Designing a minibinder against dTTP/UTP pyrophosphatase

The target is dTTP/UTP pyrophosphatase from Gammaproteobacteria.

Target sequence: MTLILASASPRRQELLLQIGVSFEVQPADIDETSLAGESPEAYVERLALEKARHIAAKRPGSVVLAADTTVVHNEASGEYVESRILGKPADREEALAMIRMLSGSGHLVQTGIALVDGPGEKVFSQVVTTRVRFRTLALSEIEAYCDTGEGADKAGGYGIQGKGAVLIDGIEGSYSNVVGLPLAETALLLRQANIPIWQ

Starting minibinder: QSERERKIFQAFINEVYRRVKKRQGEEEAERFKREAEEIKNEEGLSKEEFIKKIYKLKFGISYRNLKKIYEKVKEELQ

Backbone model:
């Protein structure tokens, strides 16, 4: 039985290798347009499911794992909470704006994970949330971090591994979720499909 | 920008319109179209500037996916 990871993310590949899982990589190319009024949780779960189903249709007889991760900043605006999804920054200007927004505040990292067991016709999904806190950053620190380039390919414009570790003063929840794949929850899904870990 | 490039911009707008309409409905898609057409009519926009301005309209498509859409419609117009 072959496990397929429907993600091009090097960090997700490294995380699965870390826990001793054998897999092939086959990224999914799907329409990632959000639905009207869709919450960040619904969005990442739907995308993970769509990616997994997209690859499962091409690879009958395989088990497919997919994920989608976003950074969510919630900010009070009068009596309302305004949720902002922070994807991969488009350029330096947006990277600076993202880190400035996250500075001195807490935010969420939310990952949808989905597993499709094609032969068994079983589908599993869940959303894993981790809360991350940034210390207050001077503008010069924000510029210096963004100029490292480390966060250019990451949701929220930062990475918790490496240089970005110094921005974060705490987390509540799964560390591997912040990296890109919540390993405890993923391992449970893999067991549902009889995919061995720790090999 | 050349007339060929303006044709690619329009094909790109049409494809994004289709995706917004499918996912968010006709009212949102028509609003996208009006705003995107204004951007297309700006003088001197590079491909990158055009895509970035469309992205900043925030119609629920990532910058990376907008770039993919652009390349797809460009190939189809060859």
């Amino acid at each position: 039985m072959t496990l397929i990871l429907a993600s091009a993310s090097p960090r997700r590949q490294e995380l699965l290798l870390q826990i001793g899982v054998s897999f092939e990589v086959q990224p999914a190319d799907i329409d990632e347009t959000s639905l009207a009024g869709e919450s960040p949780e619904a969005y990442v779960e739907r995308l993970a499911l769509e990616k997994a189903r997209h690859i499962a249709a091409k690879r009958p007889g395989s088990v497919v794992l997919a994920a989608d991760t976003t950074v969510v900043h919630n900010e009070a605006s009068g009596e309302y909470v305004e949720s902002r999804i922070l994807g991969k920054p488009a350029d330096r200007e947006e990277a600076l704006a993202m880190i400035r927004m996250l500075s001195g505040s807490g935010h969420l990292v939310q990952t949808g994970i989905a597993l499709v067991d094609g032969p068994g016709e079983k589908v599993f999904s869940q959303v894993v949330t981790t809360r991350v806190r940034f210390r207050t950053l001077a503008l010069s620190e924000i510029e210096a971090y963004c100029d490292t380039g480390e966060g250019a390919d990451k949701a929220g414009g930062y990475g918790i591994q490496g240089k970005g570790a110094v921005l974060i003063d705490g987390i509540e929840g799964s560390y591997s979720n912040v990296v890109g794949l919540p390993l405890a929850e993923t391992a449970l899904l893999l067991r549902q499909a009889n995919i061995p870990i720790w090999q | 920008q050349s007339e060929r490039e303006r044709k690619i911009f329009q094909a790109f707008i049409n494809e994004v319109y289709r995706r917004v309409k499918k996912r968010q409905g006709e009212e949102e898609a028509e609003r996208f179209k009006r705003e995107a057409e204004e951007i297309k009519n700006e003088e001197g926009l590079s491909k990158e500037e055009f895509i970035k301005k469309i992205y900043k309209l925030k119609f629920g498509i990532s910058y990376r996916n907008l770039k993919k859409i652009y390349e797809k419609v460009k190939e189809e117009l060859q």

All structures and outcomes here are model predictions, not experimental measurements.

The first mutant, Arg23Pro/Lys52Glu/Tyr63Phe/Asn65Lys, is probably a far worse binder than the starting design. It has no reliable modelled placement. In the starting binder, Arg23 on helix 1 forms salt bridges with target Asp31 and Glu50, and Lys52 on helix 3 with target Asp91. On helix 4, Tyr63 rests against target Ala90 and Asn65 hydrogen-bonds to target Glu32. A helix-disrupting proline and a reversed charge are both plausible culprits.

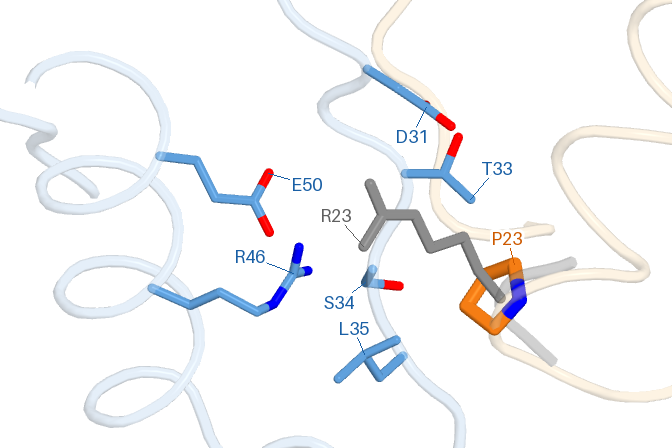
Arg23Pro, overlaid on the earlier pose near target Asp31 and Glu50, with the old side chain gray, the new one orange and target residues blue. The close-ups each come from a single predicted structure, whose polar contacts are dashed; the text goes by what most predictions agree on, which may be fewer bonds.

For Asn65Gln, the predicted binding outlook is strongly positive. The binder's Asn65 touches and hydrogen-bonds to target Glu32. Glutamine keeps the touch and bonds to the backbone of both Ile30 and Glu32, suggesting that one extra methylene lets the amide reach this target loop's main chain. This mutant becomes the incumbent, the design to beat.

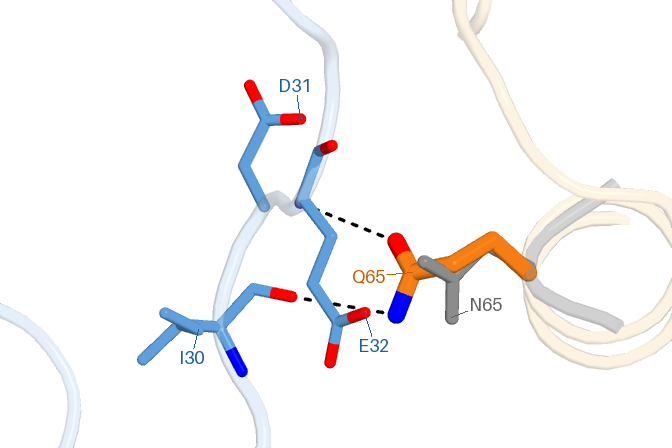
Asn65Gln beside target Ile30, Asp31 and Glu32.

The predicted verdict on Gln65His is a large loss. Histidine still lies against target Glu32, but both backbone hydrogen bonds vanish. Its rigid ring presumably cannot position a donor and an acceptor as the flexible amide does. Gln65 stays.

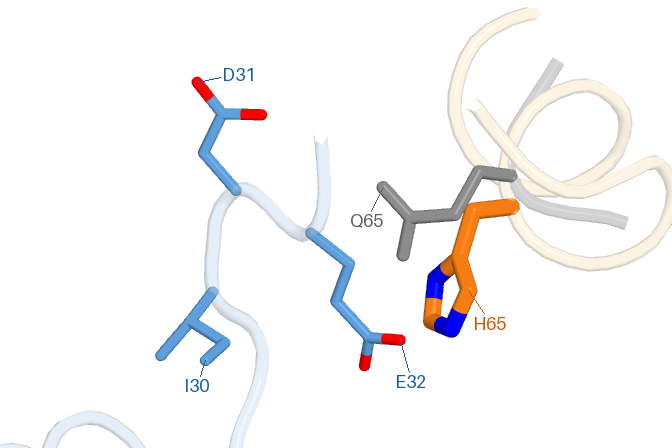
Gln65His beside target Ile30, Asp31 and Glu32.

With Ile61Met, computed binding is sharply down. Position 61 lies in the binder loop before helix 4, and both side chains nestle against target Thr33. Methionine is unbranched and more flexible, but the contacts do not explain the drop. The incumbent stands.

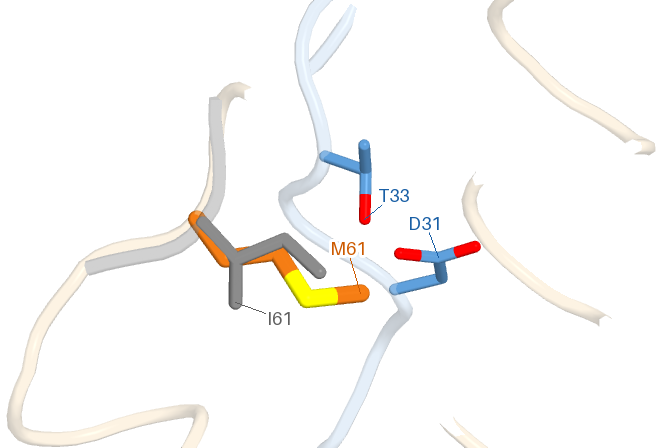
Ile61Met near target Asp31 and Thr33.

Lys52Arg/Gly60Ile/Arg64Ile/Gln65Arg is probably a much worse binder, and the model cannot dock it convincingly. Position 52 stays positive, and helix 4 sheds the possible repulsion between Arg64 and target Lys88. However, the Gln65 amide goes, and bulky isoleucine may distort the loop where Gly60 bonds backbone to backbone with target Ser34. The mutant is discarded.

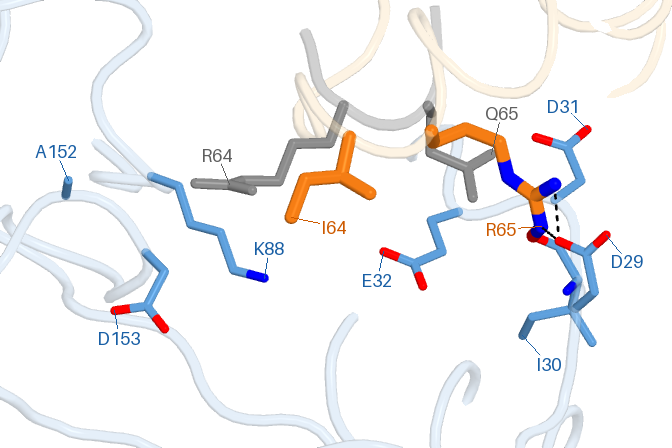
Gln65Arg and Arg64Ile near target Ile30, Glu32 and Lys88.

The binding outlook for Ile39Val is likely neutral. Neither side chain at this helix 2 position makes lasting contact with the target, which may be why trimming one carbon matters little. The incumbent keeps Ile39.

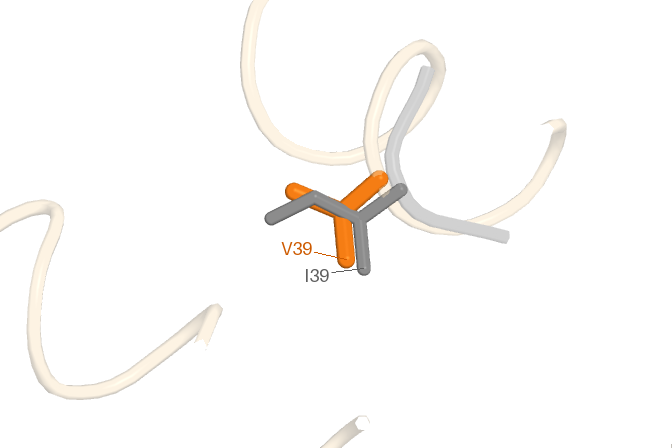
Ile39Val, with no target residue close enough to draw.

On Arg23Glu/Gln24Arg/Tyr63Arg/Gln65Met, the model's verdict is a heavy loss. Its placement is uncertain. Glu23 would face the target carboxylates that arginine pairs with, and Met65 cannot reproduce the amide's hydrogen bonds. Also replaced are helix 1's Gln24, which bonds to the backbone of target Ser34, and the ring against target Ala90. None of this is kept.

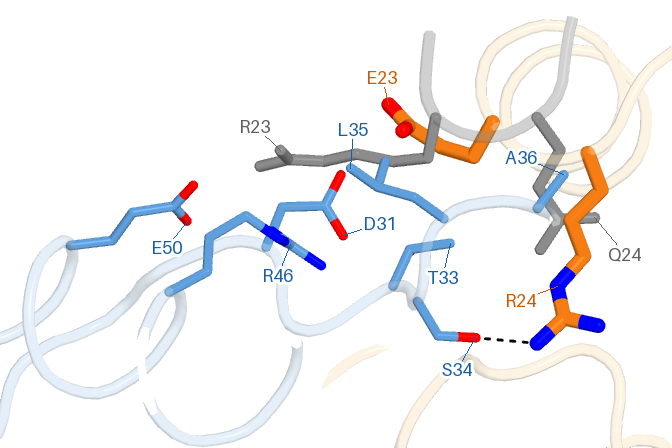
Arg23Glu and Gln24Arg near target Asp31, Ser34 and Glu50.

The call for Arg19Val/Lys58His/Tyr63Phe/Gln65Arg is that predicted binding falls steeply. No dependable complex emerges. In the incumbent, Arg19 on helix 1 pairs with target Asp31, and loop residue Lys58 with target Glu94. Valine and a mostly uncharged histidine are poor substitutes, and Gln65 is lost too, so the mild change at 63 cannot be judged. The incumbent holds.

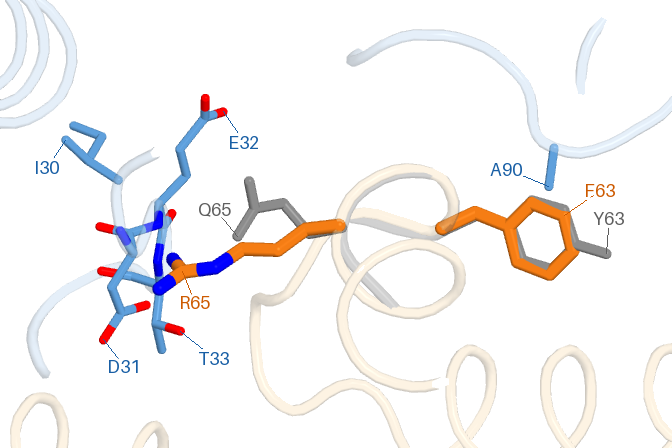
Gln65Arg and Tyr63Phe, overlaid on the earlier pose near target Glu32 and Ala90.

Ile61Met/Ser62Pro/Leu66His/Ile69Ala is probably a better binder. Met61 keeps the contact with target Thr33, and Pro62 leans against target Glu32, where serine had no steady partner. Positions 66 and 69 on helix 4 have no lasting target contact before or after, and the binder's Arg19 loses its salt bridge to target Asp31.

Proline may stiffen the loop, but no mutant isolates it. Because Ile61Met alone fares badly, its companions evidently offset it or change how it fits. All four replacements enter the new incumbent.

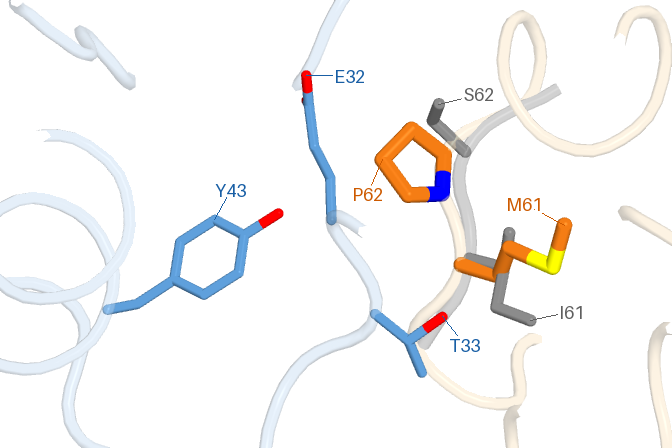
Ile61Met and Ser62Pro near target Glu32, Thr33 and Tyr43.

For Arg23Lys/Tyr55Met/Lys58Arg/Phe59Trp, the predicted outlook is strongly negative. The model finds no trustworthy binding mode, although both charges are preserved. Lysine may span target Asp31 and Glu50 less well than arginine. On helix 3, methionine lacks the hydroxyl that Tyr55 offers target Glu94, and tryptophan may crowd the loop where Phe59 only grazes target Thr33. The incumbent is unchanged.

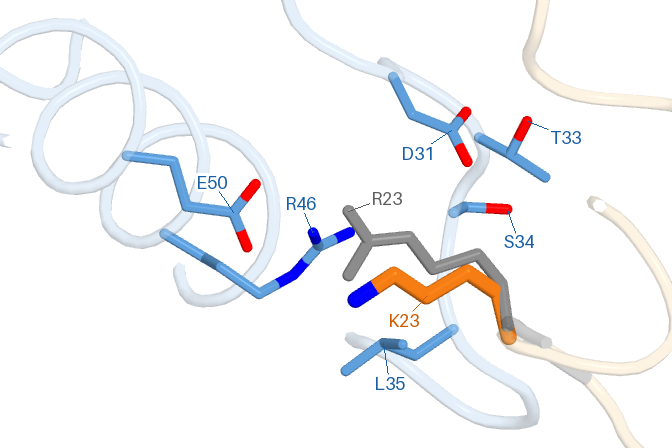
Arg23Lys, overlaid on the earlier pose near target Asp31 and Glu50.

The computed verdict on Arg19Gly/Tyr55Lys/Lys56Glu/Arg64Ala is a major loss. Its docking is unresolved. In the incumbent, Lys56 on helix 3 forms salt bridges with target Asp91 and Glu93, which glutamate would likely repel. The mutant also gives up Arg64's bridge to target Glu32, Arg19's contact with target Asp31 and the Tyr55 ring against target Ala90 and Glu94. It is set aside.

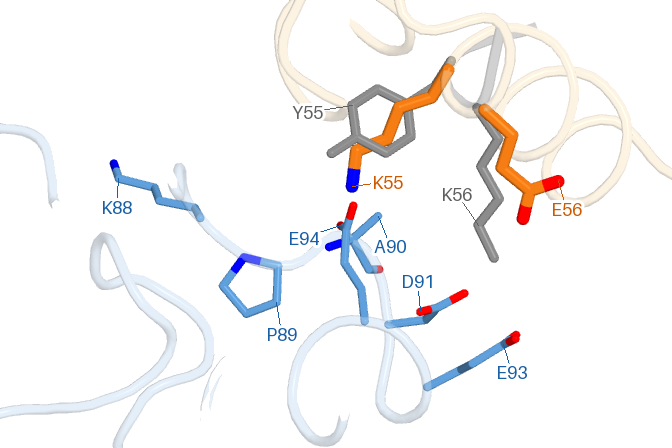
Tyr55Lys and Lys56Glu, overlaid on the earlier pose near target Asp91, Glu93 and Glu94.

With Arg23Glu/Lys58Tyr/Pro62Ser/Gln65Asp, expected binding is far down. The model settles on no clear arrangement. Two new carboxylates would face the acidic stretch around target Asp31 and Glu32, making repulsion a reasonable suspect. Tyrosine also removes the charge opposite target Glu94, and serine undoes the proline. The incumbent remains.

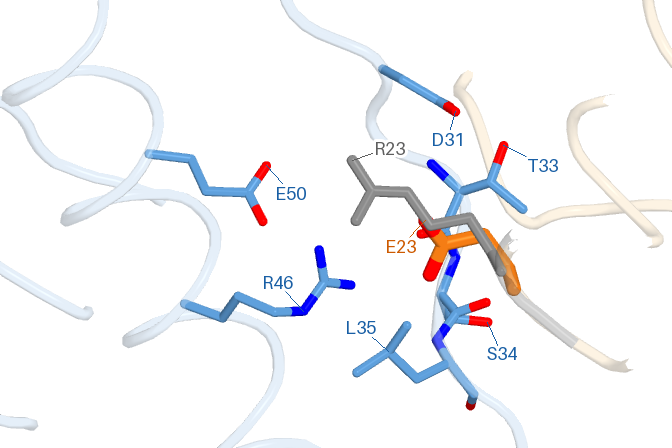
Arg23Glu, overlaid on the earlier pose near target Asp31, Arg46 and Glu50.

Lys56Phe is probably a far worse binder. The ring lies against target Glu94, but the salt bridges to target Asp91 and Glu93 disappear. This single replacement suggests that hydrophobic contact cannot stand in for positive charge at this acidic patch. Lys56 is retained.

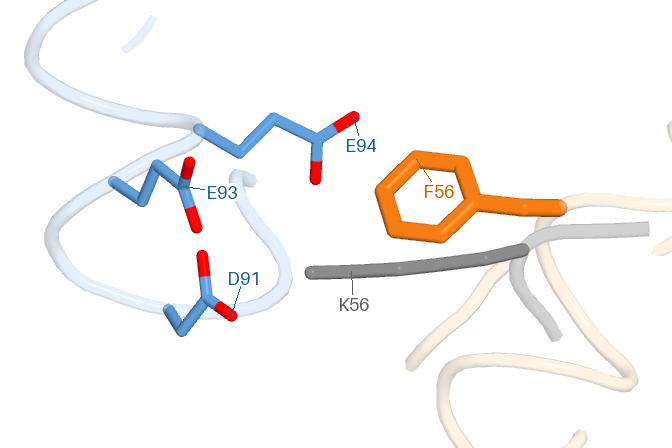
Lys56Phe beside target Asp91, Glu93 and Glu94.

Arg4Glu has a likely neutral binding outlook. Neither residue, early in helix 1, engages the target steadily, so charge reversal appears tolerable away from the interface. The incumbent keeps Arg4.

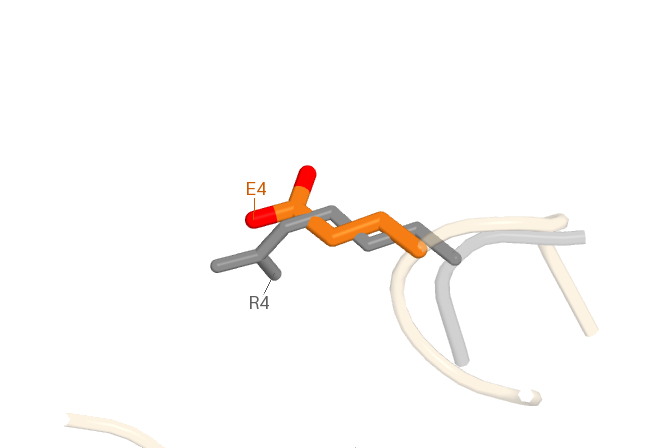
Arg4Glu, with no target residue close enough to draw.

For Arg23Gln/Lys58Glu/Met61Val/Tyr63Ile, the predicted verdict is a large loss. The complex cannot be modelled with confidence. Gln23 has no charge for target Asp31 and Glu50, and Glu58 would oppose target Glu94. Smaller, branched side chains at 61 and 63 may also fit differently against target Thr33 and Ala90. Nothing carries forward.

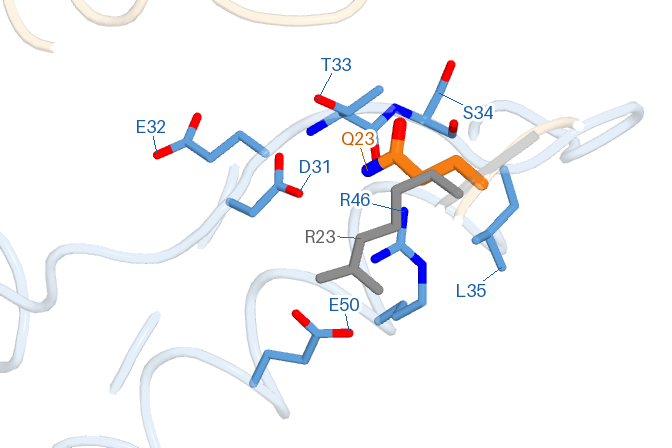
Arg23Gln, overlaid on the earlier pose near target Asp31 and Glu50.

The call on Gln24Met/Phe59Tyr/Met61His/Tyr63Phe is much weaker predicted binding. Its position on the target is unclear. Methionine cannot supply Gln24's hydrogen bond to target Ser34, positions 59 and 61 turn more polar beside target Thr33, and the ring by target Ala90 loses its hydroxyl. These effects cannot be separated, and the incumbent stays.

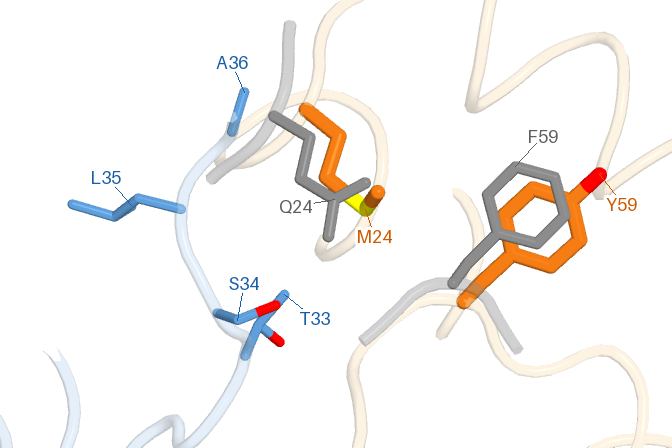
Gln24Met and Phe59Tyr near target Thr33, Ser34 and Ala36.

Phe9Lys/Arg23Tyr/Lys56Arg/Lys68Arg is probably a neutral change for binding. Tyr23 forfeits arginine's salt bridges but lies against target Asp31, Thr33 and Leu35, and its backbone bonds to that of target Ala36. The like-charge encounter with target Arg46 ends, and the binder's Arg19 regains its bridge to target Asp31. Arg56 still pairs with target Asp91 and Glu93, Arg68 on helix 4 preserves lysine's bridge to target Asp29, and position 9 on helix 1 still has no steady contact. Gains and losses may cancel, and the incumbent is kept.

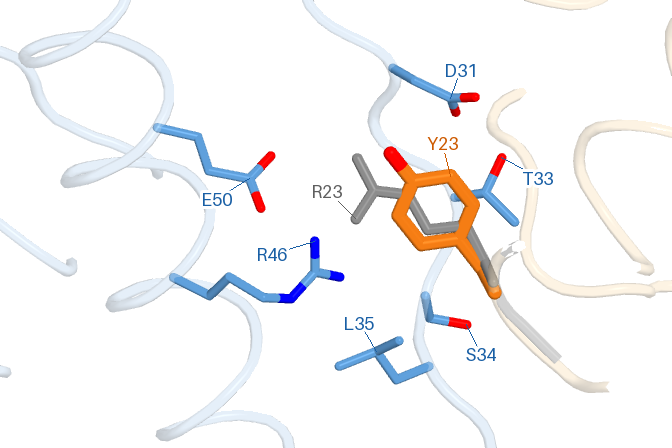
Arg23Tyr near target Asp31, Thr33, Leu35 and Arg46.

The best design overall carries Ile61Met/Ser62Pro/Asn65Gln/Leu66His/Ile69Ala. It has a confidently modelled interface and is predicted to bind far better than the starting design.

Final sequence: QSERERKIFQAFINEVYRRVKKRQGEEEAERFKREAEEIKNEEGLSKEEFIKKIYKLKFGMPYRQHKKAYEKVKEELQ

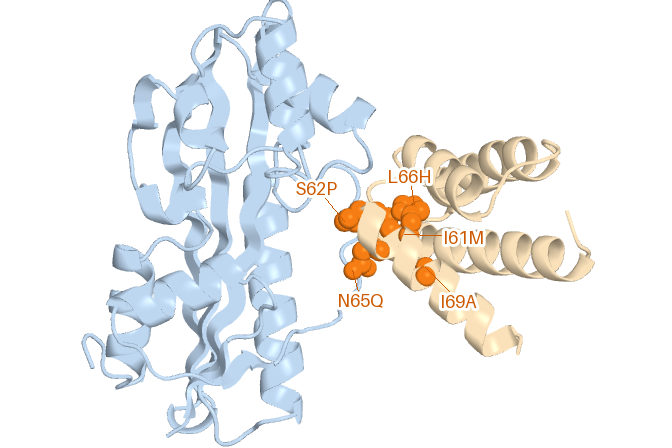
The final complex, with the target pale blue, the binder pale orange and side chains that differ from the start as orange spheres.

Against this target, the predictions favor a binder that combines backbone hydrogen bonds with positive charge. Along the target loop from Asp29 to Ala36, the clearest preference is glutamine at binder position 65, supported by the bonds from binder Gln24 and Gly60 to target Ser34. The other clear preference is a positive side chain at binder position 56, facing target Asp91 and Glu93.

Binder Lys52, Lys58, Arg64 and Lys68 add salt bridges, while Tyr55 and Tyr63 cover target Ala90, though none is tested alone. Binder position 23 suits arginine or, with accompanying replacements, tyrosine. Met61 is favored only alongside Pro62, His66 and Ala69.

The predictions argue against acidic residues facing the target's carboxylates, trading charge or hydrogen bonds for mere bulk, and replacing several interface residues at once with dissimilar ones.